# Nanobody edits against a UPF0250 protein, round by round

The target is UPF0250 protein FLL45_14045 from Gammaproteobacteria; the sequence shown may be one domain of it. The binder is a nanobody, numbered sequentially along the chain rather than by an antibody scheme.

Target: MTDEKNITDEQSAEESLWEFPCDFMFKAMAHAVEGVEDEIVAAIQQHVPGDYTPSLNPSRTGKYVSVTVNFTATSKQQLDEIYVSVNAIENVKFCL

Starting design: EVQLQASGGGFVQPGGSLRLSCAASGSSDSLYVVGWFRQAPGKEREFVSAINSRFVVLSYYADSVKGRFTISRDNSKNTVYLQMNSLRAEDTATYYCAPPEALLNPDDYKYWGQGTQVTVSS

Co-folded model of the target and the binder:
Amino acid sequence: MTDEKNITDEQSAEESLWEFPCDFMFKAMAHAVEGVEDEIVAAIQQHVPGDYTPSLNPSRTGKYVSVTVNFTATSKQQLDEIYVSVNAIENVKFCL
Amino acid sequence: EVQLQASGGGFVQPGGSLRLSCAASGSSDSLYVVGWFRQAPGKEREFVSAINSRFVVLSYYADSVKGRFTISRDNSKNTVYLQMNSLRAEDTATYYCAPPEALLNPDDYKYWGQGTQVTVSS
Repeated sequence: MTDEKNITDEQSAEESLWEFPCDFMFKAMAHAVEGVEDEIVAAIQQHVPGDYTPSLNPSRTGKYVSVTVNFTATSKQQLDEIYVSVNAIENVKFCL
Repeated sequence: EVQLQASGGGFVQPGGSLRLSCAASGSSDSLYVVGWFRQAPGKEREFVSAINSRFVVLSYYADSVKGRFTISRDNSKNTVYLQMNSLRAEDTATYYCAPPEALLNPDDYKYWGQGTQVTVSS
């Protein structure tokens, strides 16, 4: 069973504290299936061109993997778009 | 590490409602990413709901609570709420809120605190 994901347009309070450009550490928890980290990187690349080497940390049971991608973020809108794009990936469980 | 404190539990009849609150203990940092978990006696701790409000607000729900529970954040109070409606006996558990480290690696996370007891019984 997949968990329900919801997105809203509300501006978050944390977003108002960020100064751009900044180095951003994006994390997602995903099902541990072959190529999920490539799907996540591809979604980020749509908004931040570049070569990325994701860091993977498998869960204890091996069902899930956390994927970390570091990139330079240039605006709140860019980050919103990245979160929306990665969250839309079926195998992604949480964006953090 | 930040330790979060859940509160607002209680005793309620089936079909009833409760609202749980999550606040940071001894920290001034804002609560933008919070997960709710629950554990009944003799059962494994299980995911209930999560919110990520760092940018676009993302909310997540376990299938067992979908449509009955709502997670939200009150910016002015730096507090995350879990509104639980249409409660059932199987919702009886100790409820914990936890920071993003618990969502990333729940089996290794150890700073759960005492939690708040929710008991649904006629």

The starting design lies along the target's N-terminal strand. Its CDR2 runs beside that strand, with backbone-to-backbone hydrogen bonds from V57 to target T8 and from S59 to target N6. Also in CDR2, F55 sits among target W18, F24, L79 and Y83. Next to it, V56 meets D80 and V84, and L58 meets I7, Y83 and N87. The N52 side chain hydrogen-bonds to the backbone of C95. In CDR3, L103 rests on F94 and L104 on L96, while Y32 in CDR1 touches A13 and E14.

The structures and the binding outcomes in every round are computed, not measured. Whether any of these designs really binds is unknown. Each round is compared with the reference, meaning the best design so far.

## 1. V56L

The edit V56L, in CDR2, is expected to give a weaker binder, so the reference keeps V56. Valine's backbone hydrogen-bonds to target D80 while its side chain touches D80 and V84. Leucine keeps only the D80 packing, and nearby R54 loses its salt bridge with target E14. The bulkier side chain probably fits less well here.

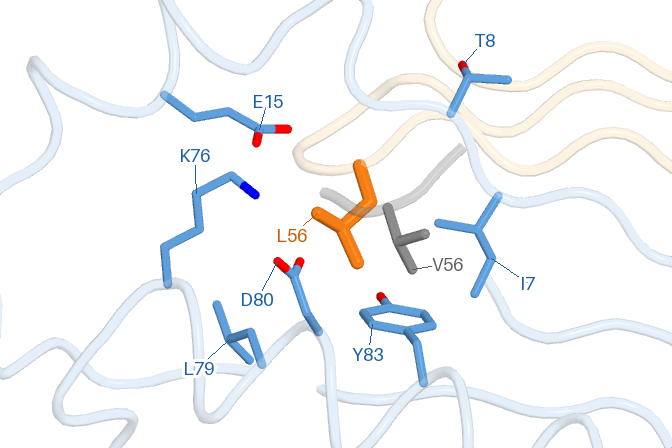
Close-up of V56L, with the old side chain in gray, the new one in orange and target residues, including D80 and Y83, in blue. The close-ups each come from a single predicted structure, whose polar contacts are dashed; some don't hold up in repeat predictions, and the text doesn't count them.

## 2. L104I

L104I, in CDR3, outperforms the reference in silico and is carried forward. L104 rests on target L96 alone; I104 keeps that contact and adds K27. The two side chains are equally greasy and nearly equal in size, so the likely gain is a better-placed shape that also covers the carbon chain of the lysine.

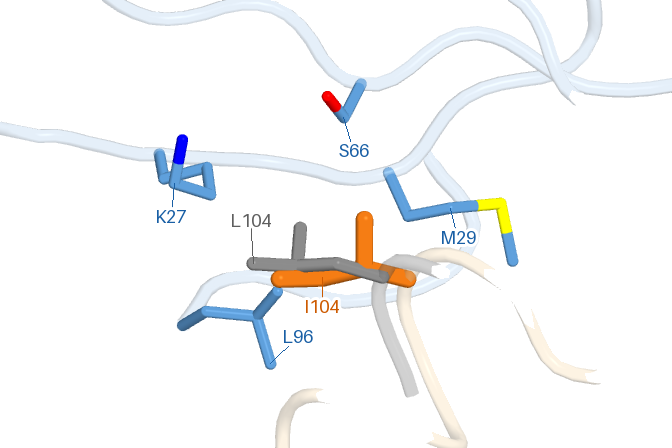
Close-up of L104I, with target K27, M29, S66 and L96.

## 3. V57M

The edit V57M, in the middle of CDR2, is disfavored by the calculation, and V57 stays. In the current reference V57 packs against target E10, whereas M57 holds no steady contact with the target. Methionine is longer and more flexible, and the lost contact is a plausible reason for the drop.

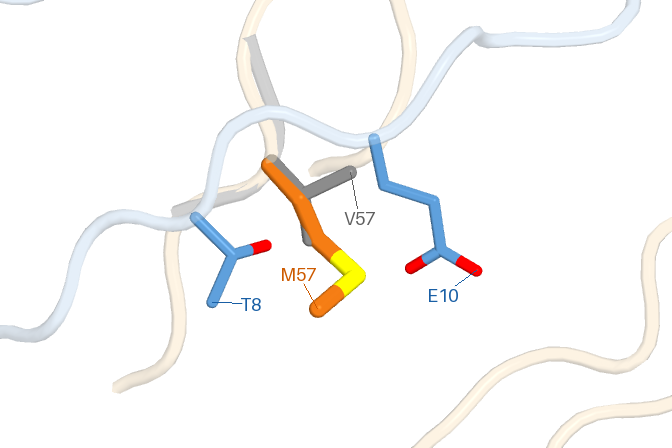
Close-up of V57M, with target T8 and E10.

## 4. L58P and I104V

This round pairs L58P in CDR2 with I104V in CDR3, and the pair underperforms the reference in silico. Neither edit is kept. L58 packs on target Y83 and N87, while P58 only grazes N87. V104 still reaches K27 and L96, as I104 did. The whole pose also shifts, bringing F47 onto M29 and A50 onto F94. Proline is rigid and covers less surface than leucine, which may hurt, but the two edits are not separated.

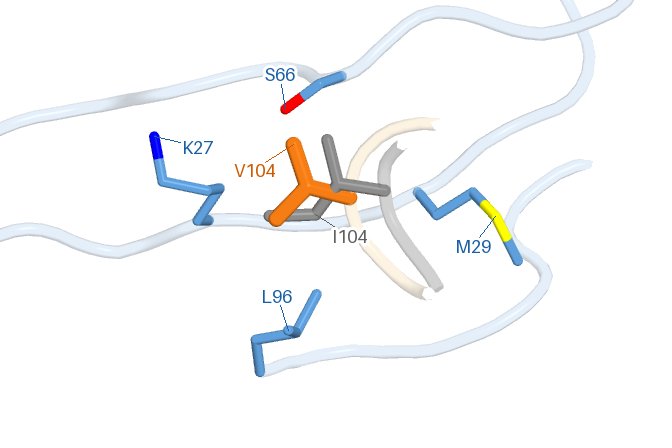
Close-up of I104V, with target K27, M29, S66 and L96.

## 5. V57N and S59D

V57N and S59D, both in CDR2, are together predicted to weaken binding by a large margin, so the reference is unchanged. V57 loses its packing on target E10 when it becomes asparagine. Residue 59 has no steady target contact as serine or as aspartate. The lost packing may contribute, but it looks small beside so large a drop, and nothing here divides the blame.

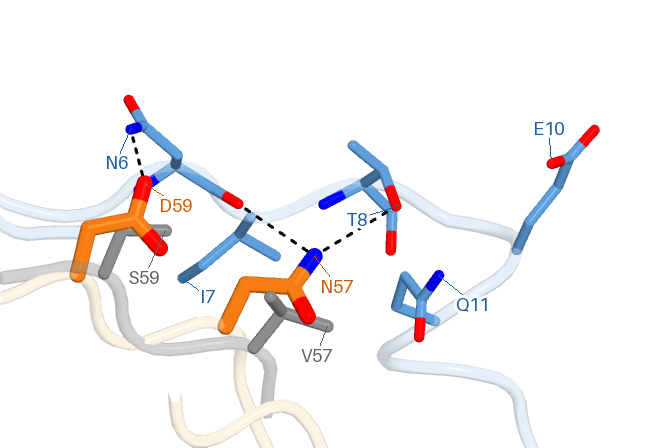
Close-up of V57N and S59D, with target N6, I7, T8, E10 and Q11.

## 6. F55I

F55I, in CDR2, is expected to be a much weaker binder, and F55 remains. Yet I55 still packs on target W18, F24, L79 and Y83, adds D80, and gains a backbone hydrogen bond to S12. The losses are next door: V56 gives up its backbone hydrogen bond to D80 and its packing on V84, and L58 leaves Y83. These contacts don't fully account for the size of the drop.

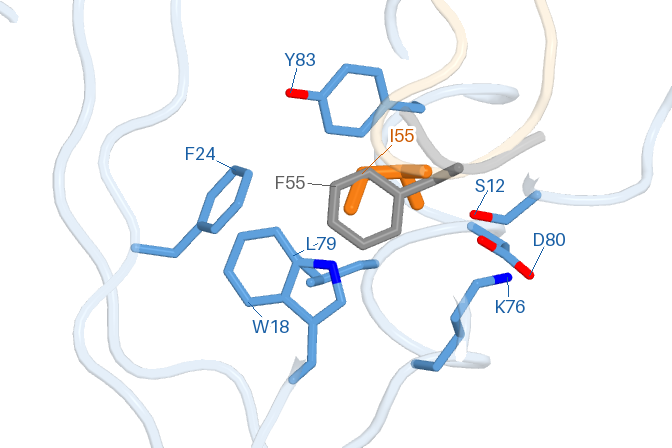
Close-up of F55I, with target W18, F24, L79, D80 and Y83 among the residues drawn.

## 7. L58S

The edit L58S, in CDR2, is strongly disfavored by the calculation; L58 stays in the reference. Leucine packs on target Y83 and N87. Serine swaps that packing for a single hydrogen bond to N87, and neighboring V56 moves off V84 and onto I7. The likely cost is the greasy surface, which a small polar side chain can't replace.

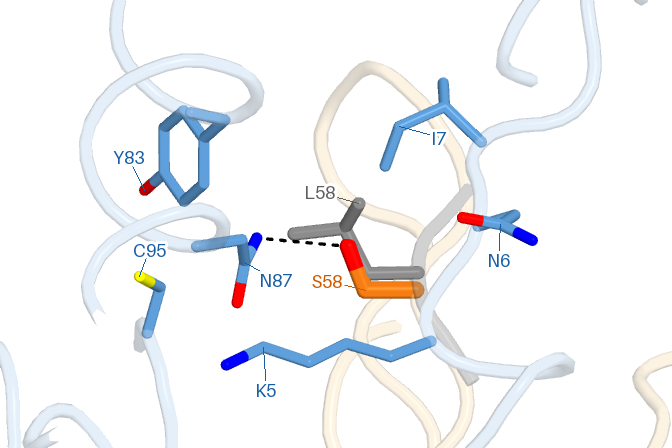
Close-up of L58S, with target I7, Y83, N87 and C95 among the residues drawn.

## 8. Y32W and S53Q

With Y32W in CDR1 and S53Q in CDR2 made together, the design is predicted to bind more weakly than the reference, and neither edit is kept. W32 touches target A13 as well as E14, where Y32 touches only E14. At residue 53 the backbone hydrogen bond to S12 survives the swap. Nothing in these contacts explains the loss.

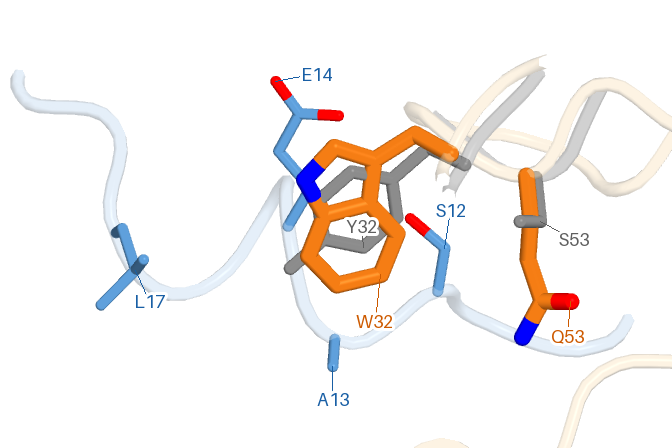
Close-up of Y32W and S53Q, with target S12, A13, E14 and L17.

## 9. F55Y and L103I

F55Y in CDR2 and L103I in CDR3, tried together, fall far short of the reference in silico, and both are dropped. F55 packs on target W18, F24, L79 and Y83; Y55 keeps only W18 and F24. L103 covers F94 and L96, and I103 keeps only F94. V56 also loses its hydrogen bond to D80 and its packing on V84. Tyrosine brings a polar hydroxyl to a mostly greasy spot, a possible cause, though this pair can't show which edit matters more.

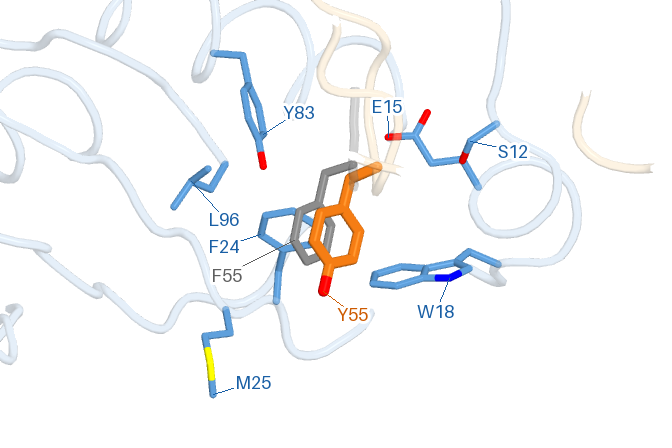
Close-up of F55Y, the old binder laid onto the new pose, with target W18, F24, Y83 and L96 among the residues drawn.

## 10. L58F

L58F, in CDR2, is expected to be a weaker binder, so L58 stays. F58 keeps target Y83 and N87 and adds V84, the residue that V56 then stops touching. The larger ring may be crowding its neighbor, trading one contact for another.

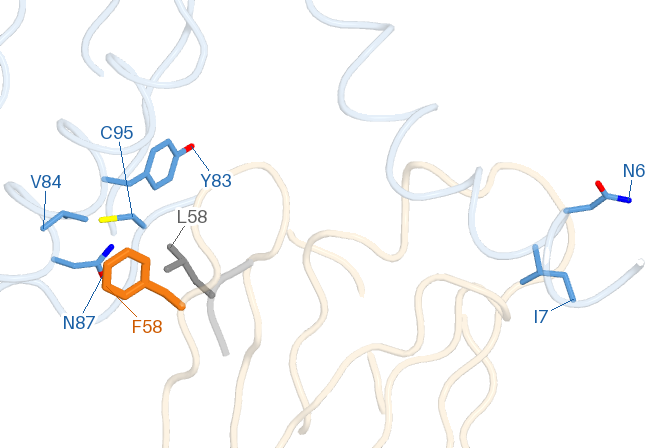
Close-up of L58F, with target Y83, V84 and N87 among the residues drawn.

## 11. N52W

The edit N52W, in CDR2, is predicted to weaken binding severely, and the reference keeps N52. The asparagine side chain hydrogen-bonds to the backbone of target C95. With tryptophan, the model can't settle on a placement it trusts, so there are no new contacts to read. Tryptophan is far bulkier and a poor stand-in for asparagine's compact polar group, which probably matters here.

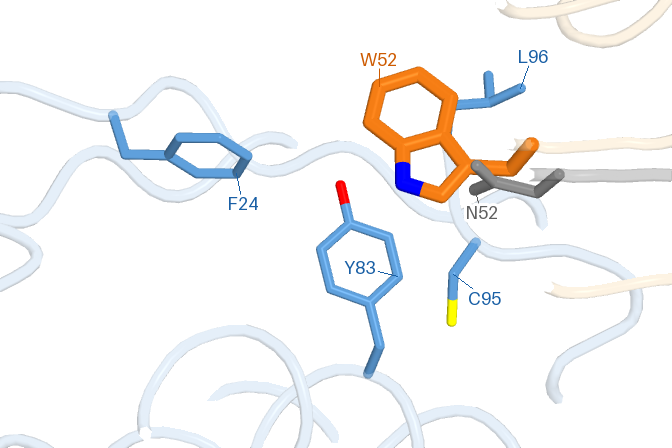
Close-up of N52W, with target F24, Y83, C95 and L96.

## 12. F55V and D107Y

F55V in CDR2 and D107Y in CDR3 together leave predicted binding about level with the reference, and neither is carried forward. V55 gives up target F24 but keeps W18, L79 and Y83, adds D80, and gains backbone hydrogen bonds to S12 and K76. Against that, V56 loses its hydrogen bond to D80 and its packing on V84, and L58 loses Y83. Residue 107 only brushes R60 and T61 in either form. Gains and losses may roughly cancel.

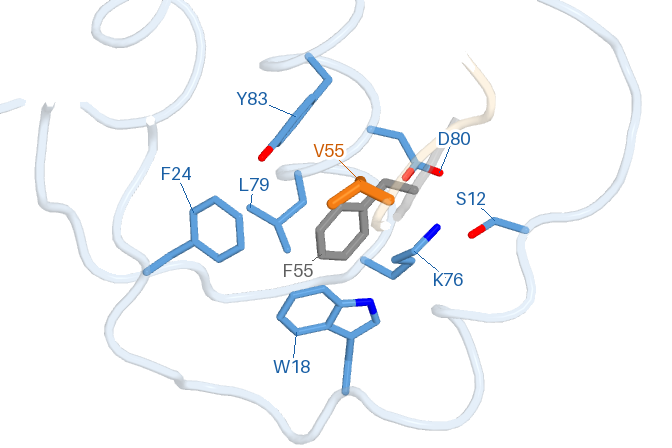
Close-up of F55V, with target W18, F24, K76, L79 and D80 among the residues drawn.

## 13. F55R

F55R, at the same CDR2 position, is heavily disfavored by the calculation, and F55 stays. R55 still lies against target W18, F24 and Y83 but loses L79, and V56 loses V84. Placing a positive charge among largely greasy residues, with no salt bridge to repay it, is the likely problem.

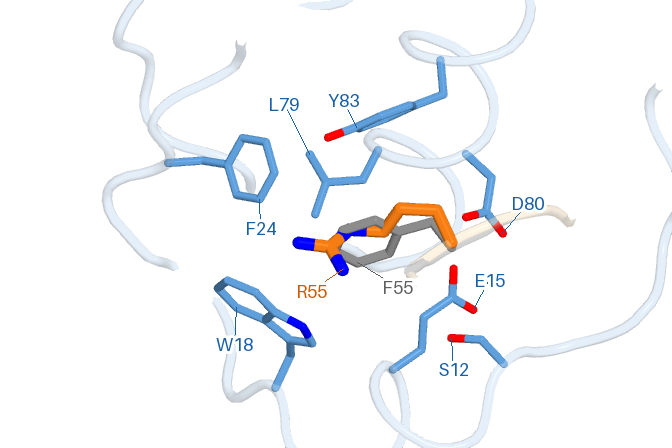
Close-up of F55R, with target W18, F24, L79 and Y83 among the residues drawn.

## 14. F55M and P100E

This round joins F55M in CDR2 to P100E in CDR3, and the result is expected to be a much weaker binder. The reference holds. M55 keeps target W18, L79 and Y83 but loses F24. E100 packs on L96, which P100 merely skims. Elsewhere K66 gains a salt bridge with E4, while V56 loses V84 and L58 loses N87. The contacts are mixed and don't explain so large a drop.

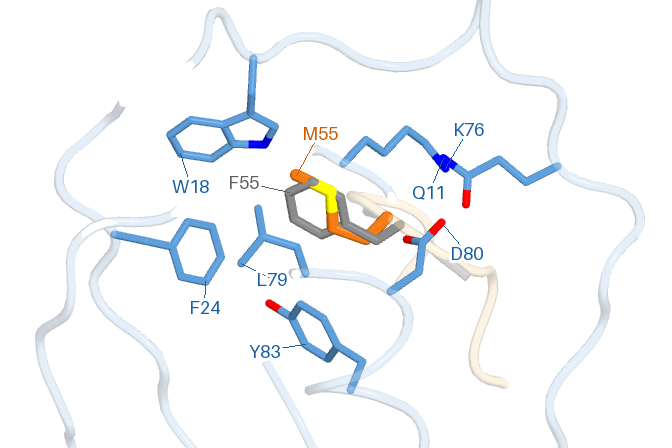
Close-up of F55M, with target W18, F24, L79 and Y83 among the residues drawn.

## 15. V56Y

V56Y, in CDR2, underperforms the reference in silico by a wide margin, so V56 remains. Y56 packs on target D80 and Y83, but the backbone hydrogen bond to D80 and the packing on V84 are gone, and L58 leaves N87. As with leucine in round 1, a larger side chain seems to disturb this stretch.

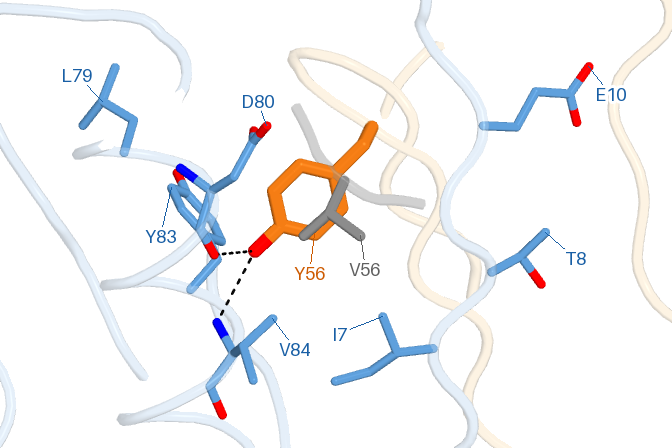
Close-up of V56Y, with target D80, Y83 and V84 among the residues drawn.

## 16. F55Y

F55Y, now without a partner, is again predicted to weaken binding greatly, and it is not kept. Y55 holds target W18, F24 and Y83 but loses L79, and V56 again loses its hydrogen bond to D80 and its packing on V84. The edit is harmful by itself in the model, plausibly because of the added hydroxyl.

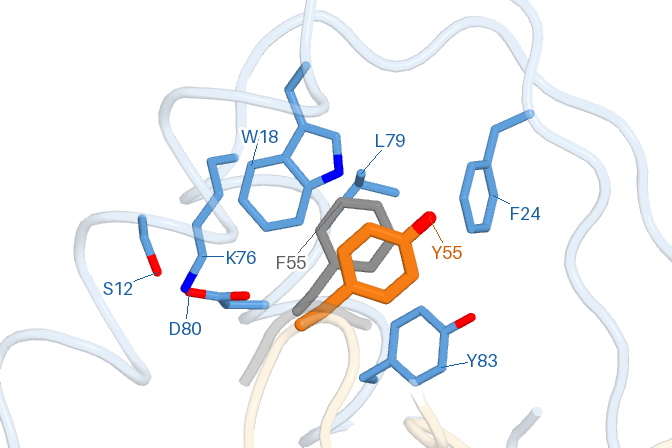
Close-up of F55Y, with target W18, F24, L79 and Y83 among the residues drawn.

## 17. Y109E

The edit Y109E, late in CDR3, is disfavored by the calculation, and Y109 stays. Neither side chain has a steady target contact. Elsewhere Y61 gains a backbone pairing with target E4 and D63 touches T2, so the interface contacts leave the loss unexplained.

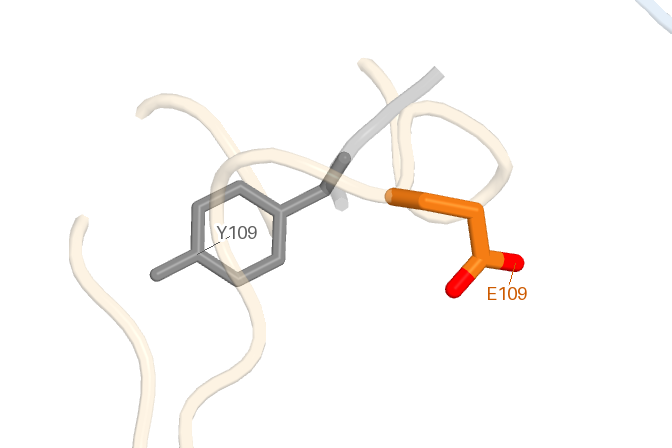
Close-up of Y109E, where no target residue is close enough to be drawn.

## 18. F55A and V57Q

F55A and V57Q, both in CDR2, together are predicted to strengthen binding, and both join the reference. A55 gives up target W18 and F24 but keeps L79 and Y83. V57 touches only E10, whereas Q57 hydrogen-bonds to T8 through both backbone and side chain and packs on it. V33 and N52 also gain contact with L96. Glutamine's polar group suits the threonine, a likely help, but the two edits are not tested apart.

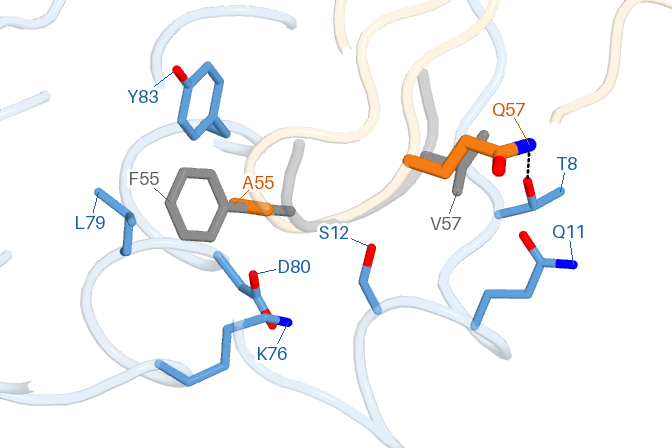
Close-up of F55A and V57Q, with target T8, L79, D80 and Y83 among the residues drawn.

## 19. S53A and V56A

S53A and V56A, both in CDR2, together are expected to give a weaker binder than the reference, and neither is kept. V56 packs on target D9 and D80; A56 keeps D80 and the backbone hydrogen bond to it but loses D9. Residue 53 has no steady contact in either form. R54 also loses F24 and its hydrogen bonds to Y83 and the backbone of L96. Alanine's smaller surface may play a part, though the pair is not separated.

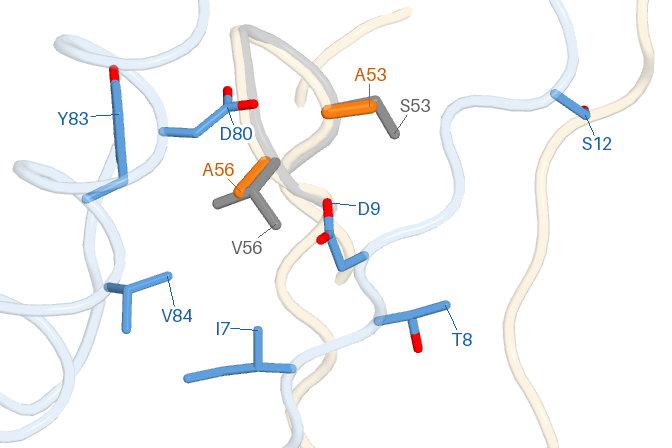
Close-up of V56A and S53A, with target D9, S12, D80 and V84 among the residues drawn.

## The best design

The best design is the reference from round 18, which carries L104I, F55A and V57Q. It is predicted to be a far stronger binder than the starting design.

Final design: EVQLQASGGGFVQPGGSLRLSCAASGSSDSLYVVGWFRQAPGKEREFVSAINSRAVQLSYYADSVKGRFTISRDNSKNTVYLQMNSLRAEDTATYYCAPPEALINPDDYKYWGQGTQVTVSS

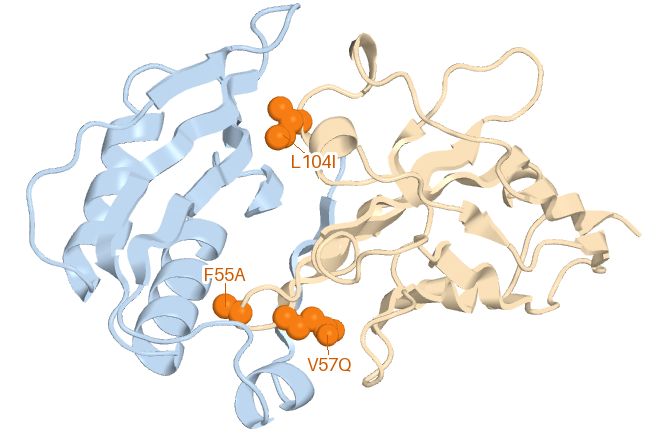
The whole final complex, with the target in pale blue, the binder in pale orange and the side chains that differ from the start as orange spheres.

## What this target wants from a binder

The predictions favor a CDR2 that lies along the target's N-terminal strand, with CDR3 covering F94, L96 and K27.

Position 56 favors valine: leucine and tyrosine both lose, and alanine loses alongside S53A. Position 58 favors leucine, since serine and phenylalanine lose alone and proline loses in a pair. Position 52 favors a compact polar side chain that can reach the backbone of C95, and the one bulky replacement fares very badly.

Position 57 seems to reward a side chain that engages T8. Glutamine does so in the winning pair, while methionine, and asparagine paired with S59D, lose contact and rank lower. Position 55 is harder to read. Tyrosine, arginine and isoleucine do badly alone, methionine does badly beside P100E, valine holds level beside D107Y, and alanine appears only with V57Q. Polar or charged groups look risky there, but size and greasiness alone don't predict the outcome.

In CDR3, isoleucine at 104 is favored over leucine. Leucine at 103 covers F94 and L96, and its only replacement, isoleucine, was tried in a losing pair, so keeping it is the cautious choice. Y109 also deserves care: it has no steady contact with the target, yet changing it to glutamate is predicted to cost binding.